Q: The target is a PKD domain-containing protein from Streptomyces, possibly just one domain of it: TVRAGRPPAGEEPTASFTVFCMQDVCDFDARRSSDPDGDIASYAWDFGDGTGGSGATVSHRYPAAQQNYTVRLTVTDTAGHTGTATRTLQCWNLGTSAFCFPR

The starting binder is this nanobody: EVQLVESGGGVVQPGGSLRLSCVASRITRPLFLMAWYRQTPGNQRDWLATIALNSYTDYADSVKGRFTVSRDNAKNTVYLQMNSLRPEDTALYYCRDVRGNYWGQGTLVTVSS

Predicted structure:
Amino acid sequence: TVRAGRPPAGEEPTASFTVFCMQDVCDFDARRSSDPDGDIASYAWDFGDGTGGSGATVSHRYPAAQQNYTVRLTVTDTAGHTGTATRTLQCWNLGTSAFCFPR
Amino acid sequence: EVQLVESGGGVVQPGGSLRLSCVASRITRPLFLMAWYRQTPGNQRDWLATIALNSYTDYADSVKGRFTVSRDNAKNTVYLQMNSLRPEDTALYYCRDVRGNYWGQGTLVTVSS
Repeated sequence: TVRAGRPPAGEEPTASFTVFCMQDVCDFDARRSSDPDGDIASYAWDFGDGTGGSGATVSHRYPAAQQNYTVRLTVTDTAGHTGTATRTLQCWNLGTSAFCFPR
Repeated sequence: EVQLVESGGGVVQPGGSLRLSCVASRITRPLFLMAWYRQTPGNQRDWLATIALNSYTDYADSVKGRFTVSRDNAKNTVYLQMNSLRPEDTALYYCRDVRGNYWGQGTLVTVSS
């Protein structure tokens, strides 16, 4: 189906998040995201490892692997407008678990 | 409390080379992952390279082929060999103990024609 016309740029939400990793478990906090015209209705995460999550704050365990992951947050406001933010995590294999950090 | 001291920065012409050093002291455990970053005024620190204790490395695309990270574990020193320098490489360069999240004070590299 065809999407409705795009509203003026100033009405789109701004996605923003912080990340803190403790070894292979990373905590993501999107509560700094904002919308000039209303509240944020949803938070969607792509963790870059083939998995996803939802919510303003999420926790995720990465596989014991040597790999970089692009994490993408998509926020959607109550009017259906979206904004995105990304961050790359570098994960290093320590044997039984990874050690990850945002680069 | 690990202490990191960078050195080797200076002024160099485009196309030139510099080798930065990061000497670690007050070490209570192995420095498993060490990294180099750089920062220009008004911007966040940019990741450049990571080196593990076993000398496995990874590089940012912007410096791959021009910069080489290495380490001498007997001297608790990590190096950044920077070749083919460009004006956009001008920055304050930091060494980081990634697992402990300790940073050095930085060493300034200026690339000017």

Where do they meet?

A: On the target's strand residues Q67, N68, Q90, W92, F99, F101 and P102, and its loop residues Q66, L94 and R103. The binder's L33, T50, A52 and D58 gather around W92. Numbering runs sequentially along each chain, without an antibody scheme. All structures and binding outcomes here are computed, and none is measured. Each candidate is built on the best design so far, the reference.

Q: The binder's R96, in CDR3, grazes the target's F101 and P102. Is R96K predicted to bind more tightly or more loosely?

A: More loosely, with no reliable pose. Lysine keeps the charge, so arginine's shape or hydrogen bonding may matter, though its faint contacts explain little.

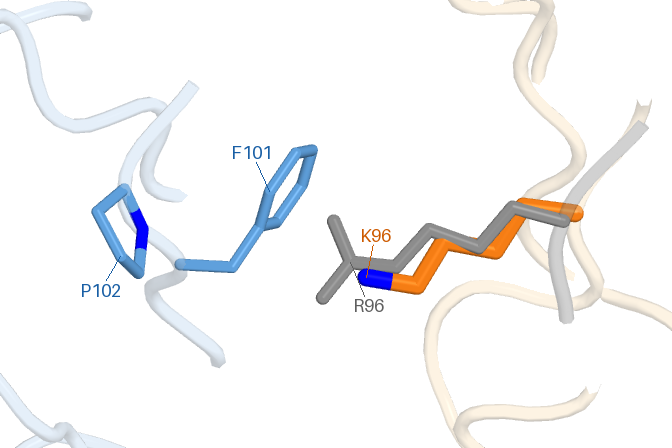
R96K near the target's F101 and P102, with the old side chain gray, the new one orange and target residues blue. Dashes in these pictures mark polar contacts in a single prediction; the text counts only contacts that most of the models share.

Q: The binder's F32, in CDR1, rests against the target's L94. Should F32L bind worse?

A: No, about the same in the prediction, so the reference stays. Leucine only brushes L94, suggesting that the ring's closer contact adds little.

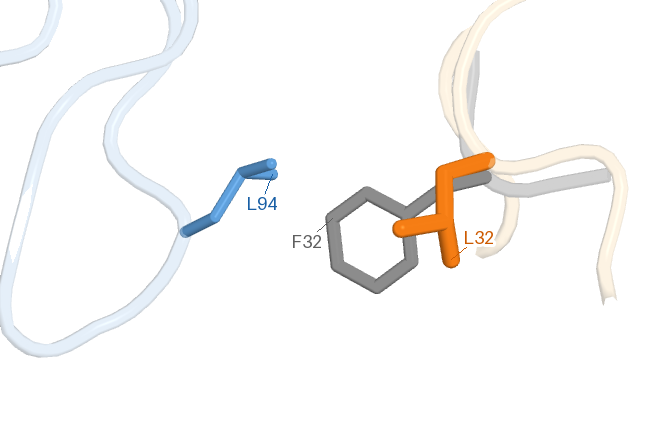
F32L beside the target's L94.

Q: The binder's Y56, in CDR2, skims the target's W92. Would Y56Q be expected to hold on more firmly?

A: Yes, more firmly, and it becomes the reference. Glutamine lightly touches Q66 as well as W92. A flexible, polar side chain may suit this polar edge better than a ring.

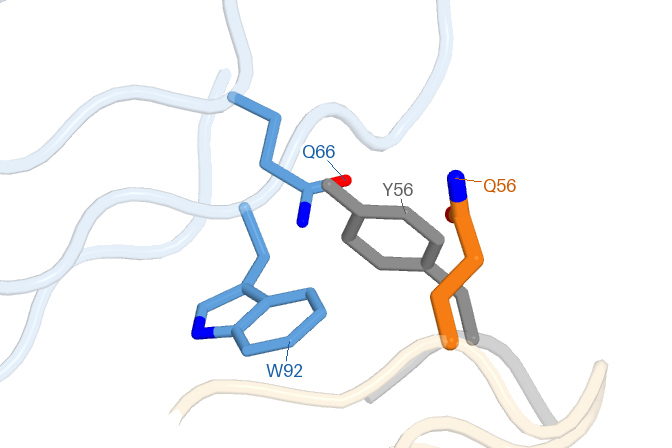
Y56Q with the target's Q66 and W92.

Q: The binder's A52 lies against W92 and its R99 against the target's F99, while its D58 now both hydrogen-bonds to N68 and forms a salt bridge with R103. If I introduce A52V, D58Q and R99E, does predicted binding go down?

A: Yes, sharply, and no dependable pose emerges. Crowding at W92 or the lost salt bridge could contribute, but the changes cannot be separated.

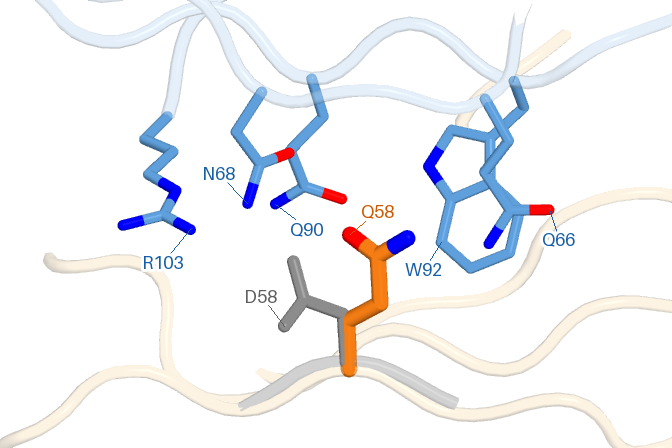
D58Q laid onto the reference pose, with the target's Q66, N68, Q90, W92 and R103.

Q: The binder's T57, in CDR2, has only slight contact with W92. Is T57N a stronger binder in the model?

A: No, it binds about as well and is not kept. Asparagine touches W92 just as lightly, so the two small polar residues seem interchangeable. The binder's L33 gains contact with F101, without evident benefit.

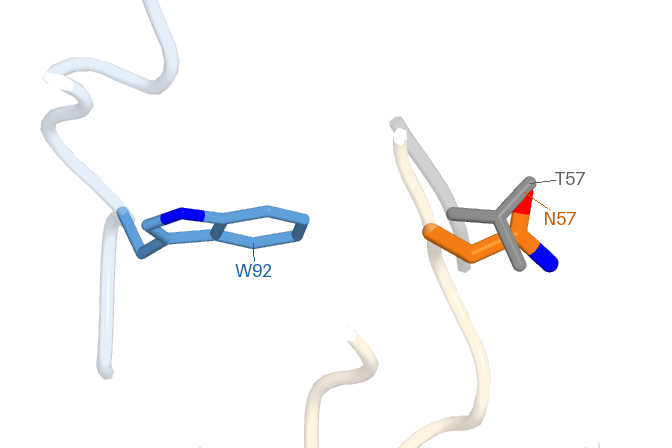
T57N beside the target's W92.

Q: Back to the binder's A52, which sits on W92 from CDR2. Is A52P predicted to be tighter or looser?

A: Looser. Proline still meets W92, and L33 picks up F101, so lost contact is not the explanation. Proline's rigid backbone may strain the loop.

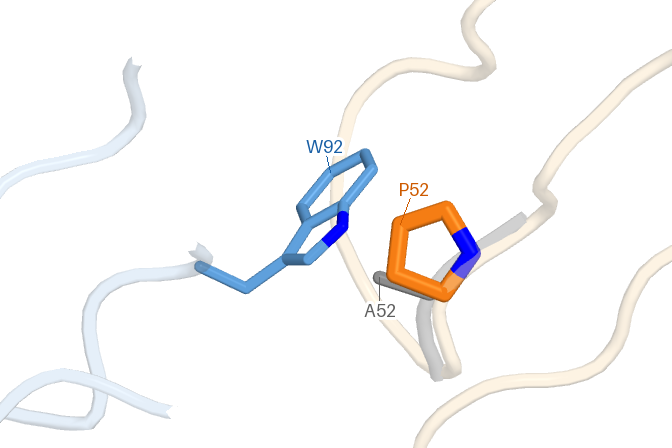
A52P against the target's W92.

Q: The binder's D58 pairs with the target's N68 and R103. Should D58F bind worse than the reference?

A: Yes, far worse by prediction, with no trustworthy pose. Phenylalanine gives up both polar interactions, and its rigid ring probably cannot fit in a way that compensates.

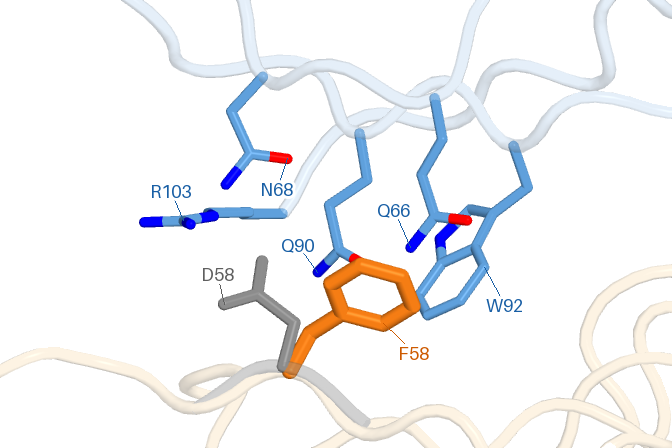
D58F laid onto the reference pose, with the target's Q66, N68, Q90, W92 and R103.

Q: In CDR2, the binder's N54 has no lasting target contact, and its Q56 brushes Q66 and W92. Would N54G with Q56Y be expected to grip more firmly?

A: No, less firmly, and the pose is uncertain. Restoring tyrosine undoes an earlier gain, which may be enough, though glycine could also loosen the loop.

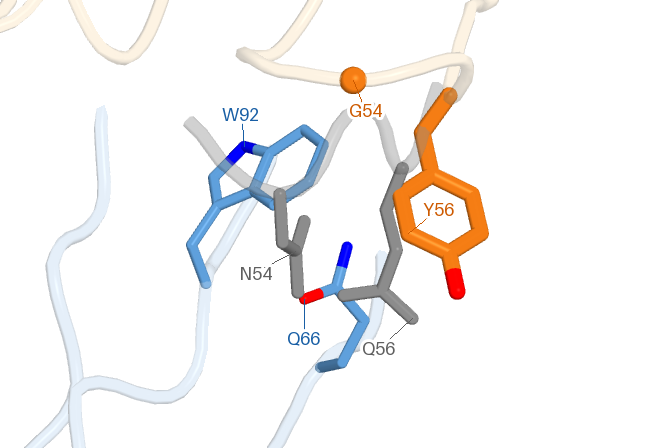
Q56Y and N54G, with the target's Q66 and W92.

Q: The binder's F32 meets L94, its T57 grazes W92, and its R99, in CDR3, leans on the target's F99. With F32M, T57N and R99L, does predicted binding drop?

A: No, it rises, and this candidate becomes the reference. M32 keeps the L94 contact, N57 still grazes W92, and L99 reaches both L94 and F99. Better coverage of this hydrophobic patch is a plausible reason. T57N was neutral alone, but neither of the other changes is isolated.

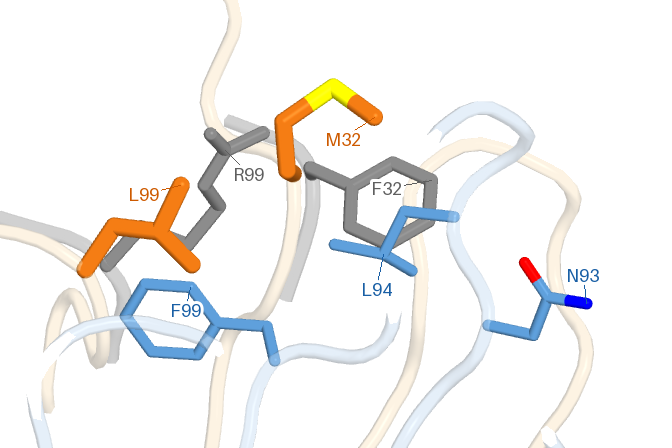
R99L and F32M, with the target's N93, L94 and F99.

Q: The binder's L33, in CDR1, now nestles against W92 and L94, and its L99 against L94 and F99. Do L33Y and L99M make a stronger predicted binder?

A: No, a much weaker one, lacking a convincing pose. Tyrosine may be too bulky beside W92, although L99M could share the blame.

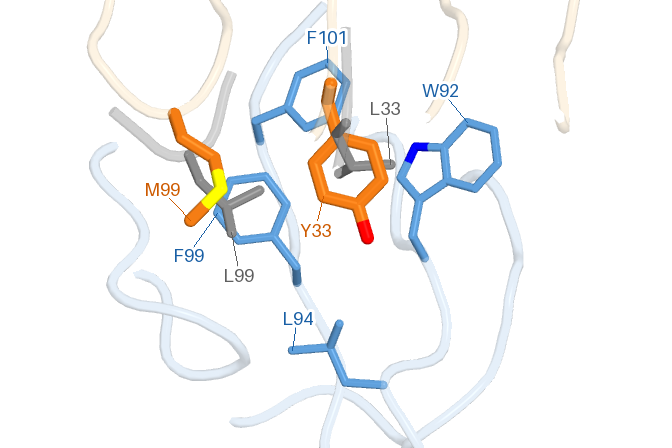
L33Y and L99M, with the target's W92, L94, F99 and F101.

Q: The binder's Q56 lightly touches Q66 and W92. Is Q56W modelled as tighter or looser?

A: Looser, even though tryptophan presses more closely on Q66. As with tyrosine, a large ring seems less suited to this spot than glutamine.

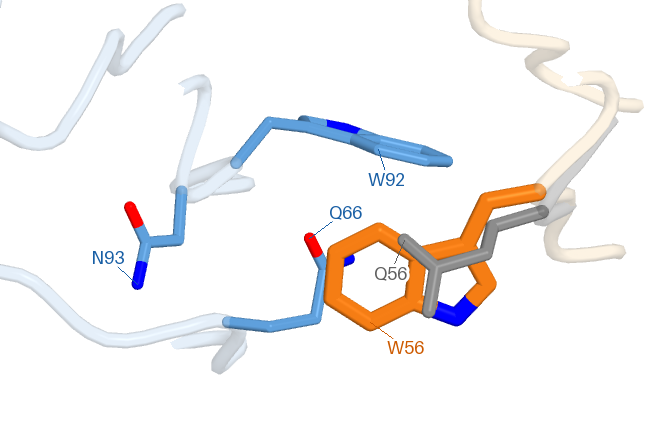
Q56W with the target's Q66, W92 and N93.

Q: The binder's A52 contacts W92, its N57 skims that same ring, and its L99 covers L94 and F99. Should A52F, N57Q and L99F together bind worse?

A: Yes, worse is the prediction. The binder's F52 reaches L94 as well as W92, while positions 57 and 99 keep their partners. The added rings may fit awkwardly, but the contacts do not account for the loss.

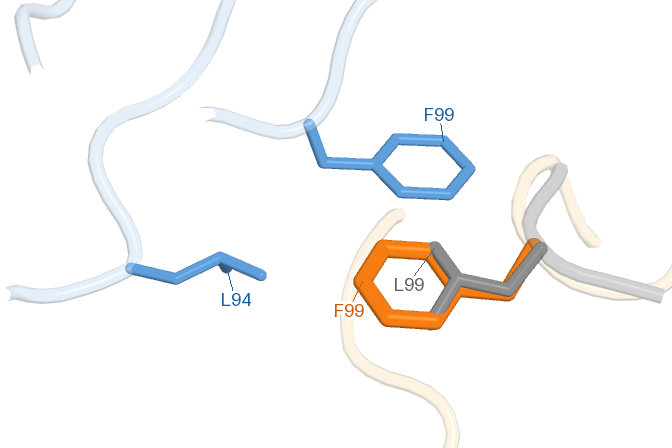
L99F with the target's L94 and F99.

Q: The binder's M32 rests on L94, and its Q56 brushes Q66 and W92. Would M32F with Q56Y be expected to hold more firmly?

A: No, far less firmly. Y56 packs against Q66 and W92, but F32 has no stable target contact. Since phenylalanine reached L94 in the starting design, its fit apparently depends on the surrounding residues. Either change could contribute.

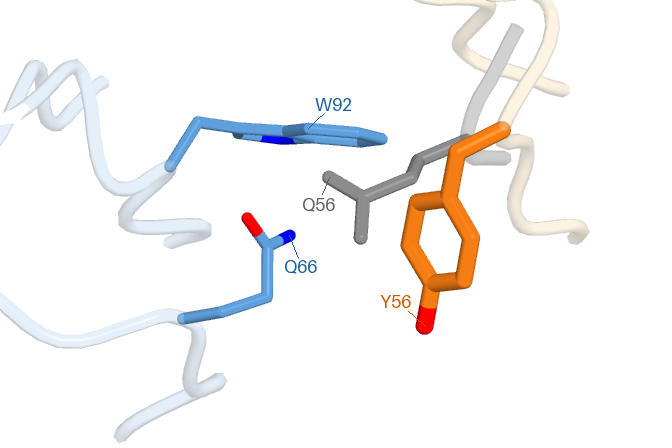
Q56Y with the target's Q66 and W92.

Q: The binder's L33 lies on W92 and L94, its N57 grazes W92, and its Y59, in CDR2, just reaches R103. If I introduce L33D, N57V and Y59R, does computed binding fall?

A: Yes, steeply, with no settled pose. Burying aspartate among hydrophobic residues is a likely cost, and arginine might repel R103, but neither is tested alone.

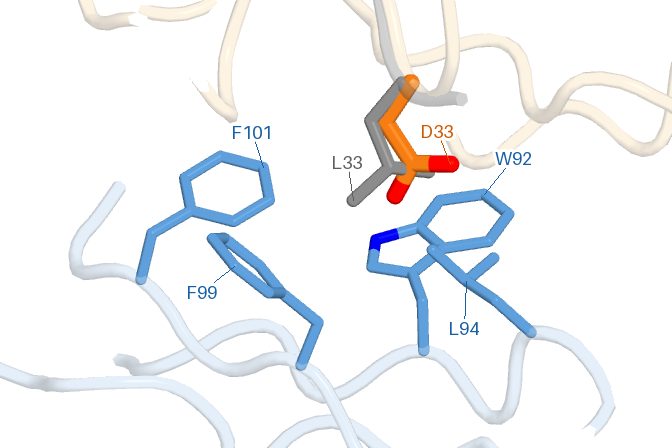
L33D laid onto the reference pose, with the target's W92, L94, F99 and F101.

Q: In this reference, the binder's D58 hydrogen-bonds to N68 and lies against W92, and its L99 touches L94 and F99. Is D58M with L99E a stronger binder in the model?

A: Yes, stronger, and it becomes the reference. M58 loses the hydrogen bond but packs along Q66, Q67, Q90 and W92, and the backbone of the binder's N57 gains a hydrogen bond to Q66. E99 retains only the target's F99. Flexible, nonpolar methionine may follow a surface that phenylalanine cannot, though the credit belongs to the pair.

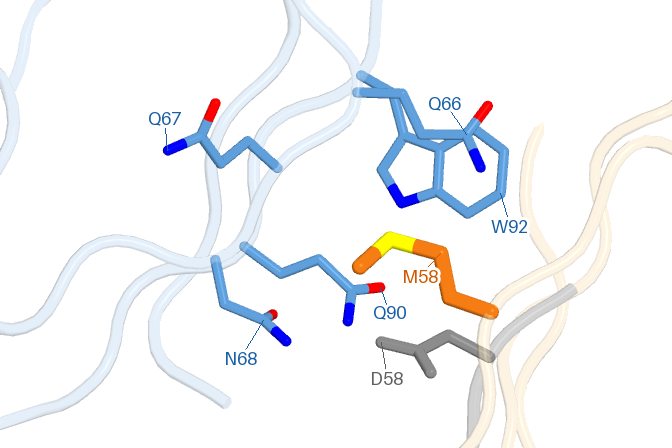
D58M with the target's Q66, Q67, N68, Q90 and W92.

Q: The binder's L33 now touches W92, L94 and F99, its A52 sits on W92, and its R96 grazes F101 and P102. Do L33F, A52F and R96Q give tighter or looser predicted binding?

A: Much looser, without a credible pose, so the reference stands. Two new rings may crowd W92, and replacing R96 was already unfavorable with lysine.

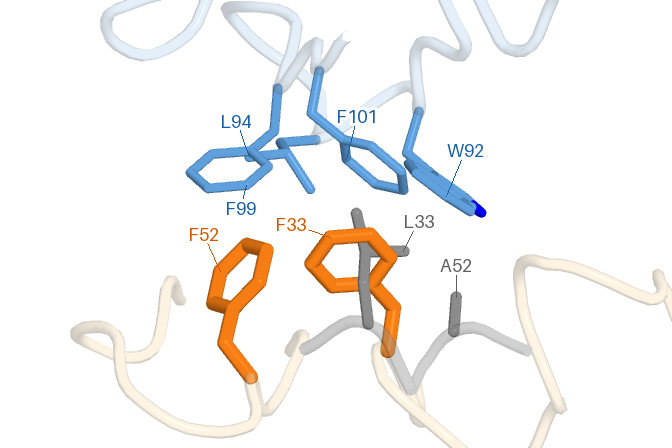
L33F and A52F, with the target's W92, L94, F99 and F101.

Q: Which design comes out best overall?

A: The one carrying F32M, Y56Q, T57N, D58M and R99E relative to the start. It is predicted to bind far better than the starting design, with moderate confidence in its interface.

Its sequence is: EVQLVESGGGVVQPGGSLRLSCVASRITRPLMLMAWYRQTPGNQRDWLATIALNSQNMYADSVKGRFTVSRDNAKNTVYLQMNSLRPEDTALYYCRDVEGNYWGQGTLVTVSS

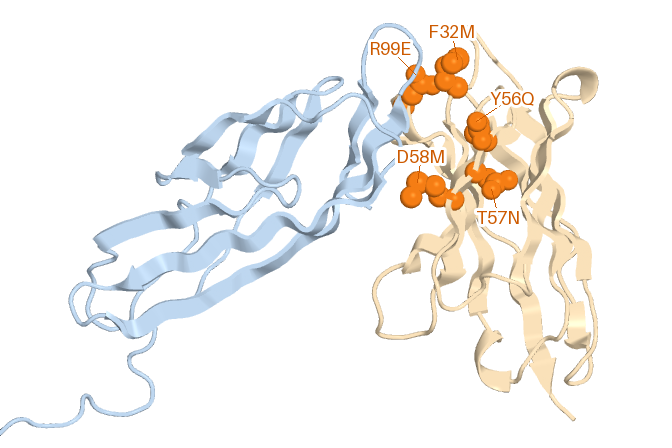
The final complex, with the target pale blue, the binder pale orange and side chains that differ from the start as orange spheres.

Q: What does this target want from a binder?

A: The predictions favor close, uncrowded packing around the target's W92 and the hydrophobic L94, F99 and F101. On the binder, that means leucine at 33 and a small alanine at 52, with M32 on L94 and V98 on F99 and F101. Framework W47 rests on Q90 and R103, and T50 hydrogen-bonds to Q90, though neither these two nor V98 is varied.

Toward the target's Q66, they favor glutamine at binder position 56, a backbone hydrogen bond from 57, and flexible methionine at 58, seen only alongside E99. Position 99 looks more permissive, since arginine, leucine and glutamate can each lie against the target's F99.

They disfavor aromatic rings at 56 and 58, proline at 52, and replacing R96. Rings at 33 or 52 and a charge at 33 also look risky, although that evidence comes only from combined changes.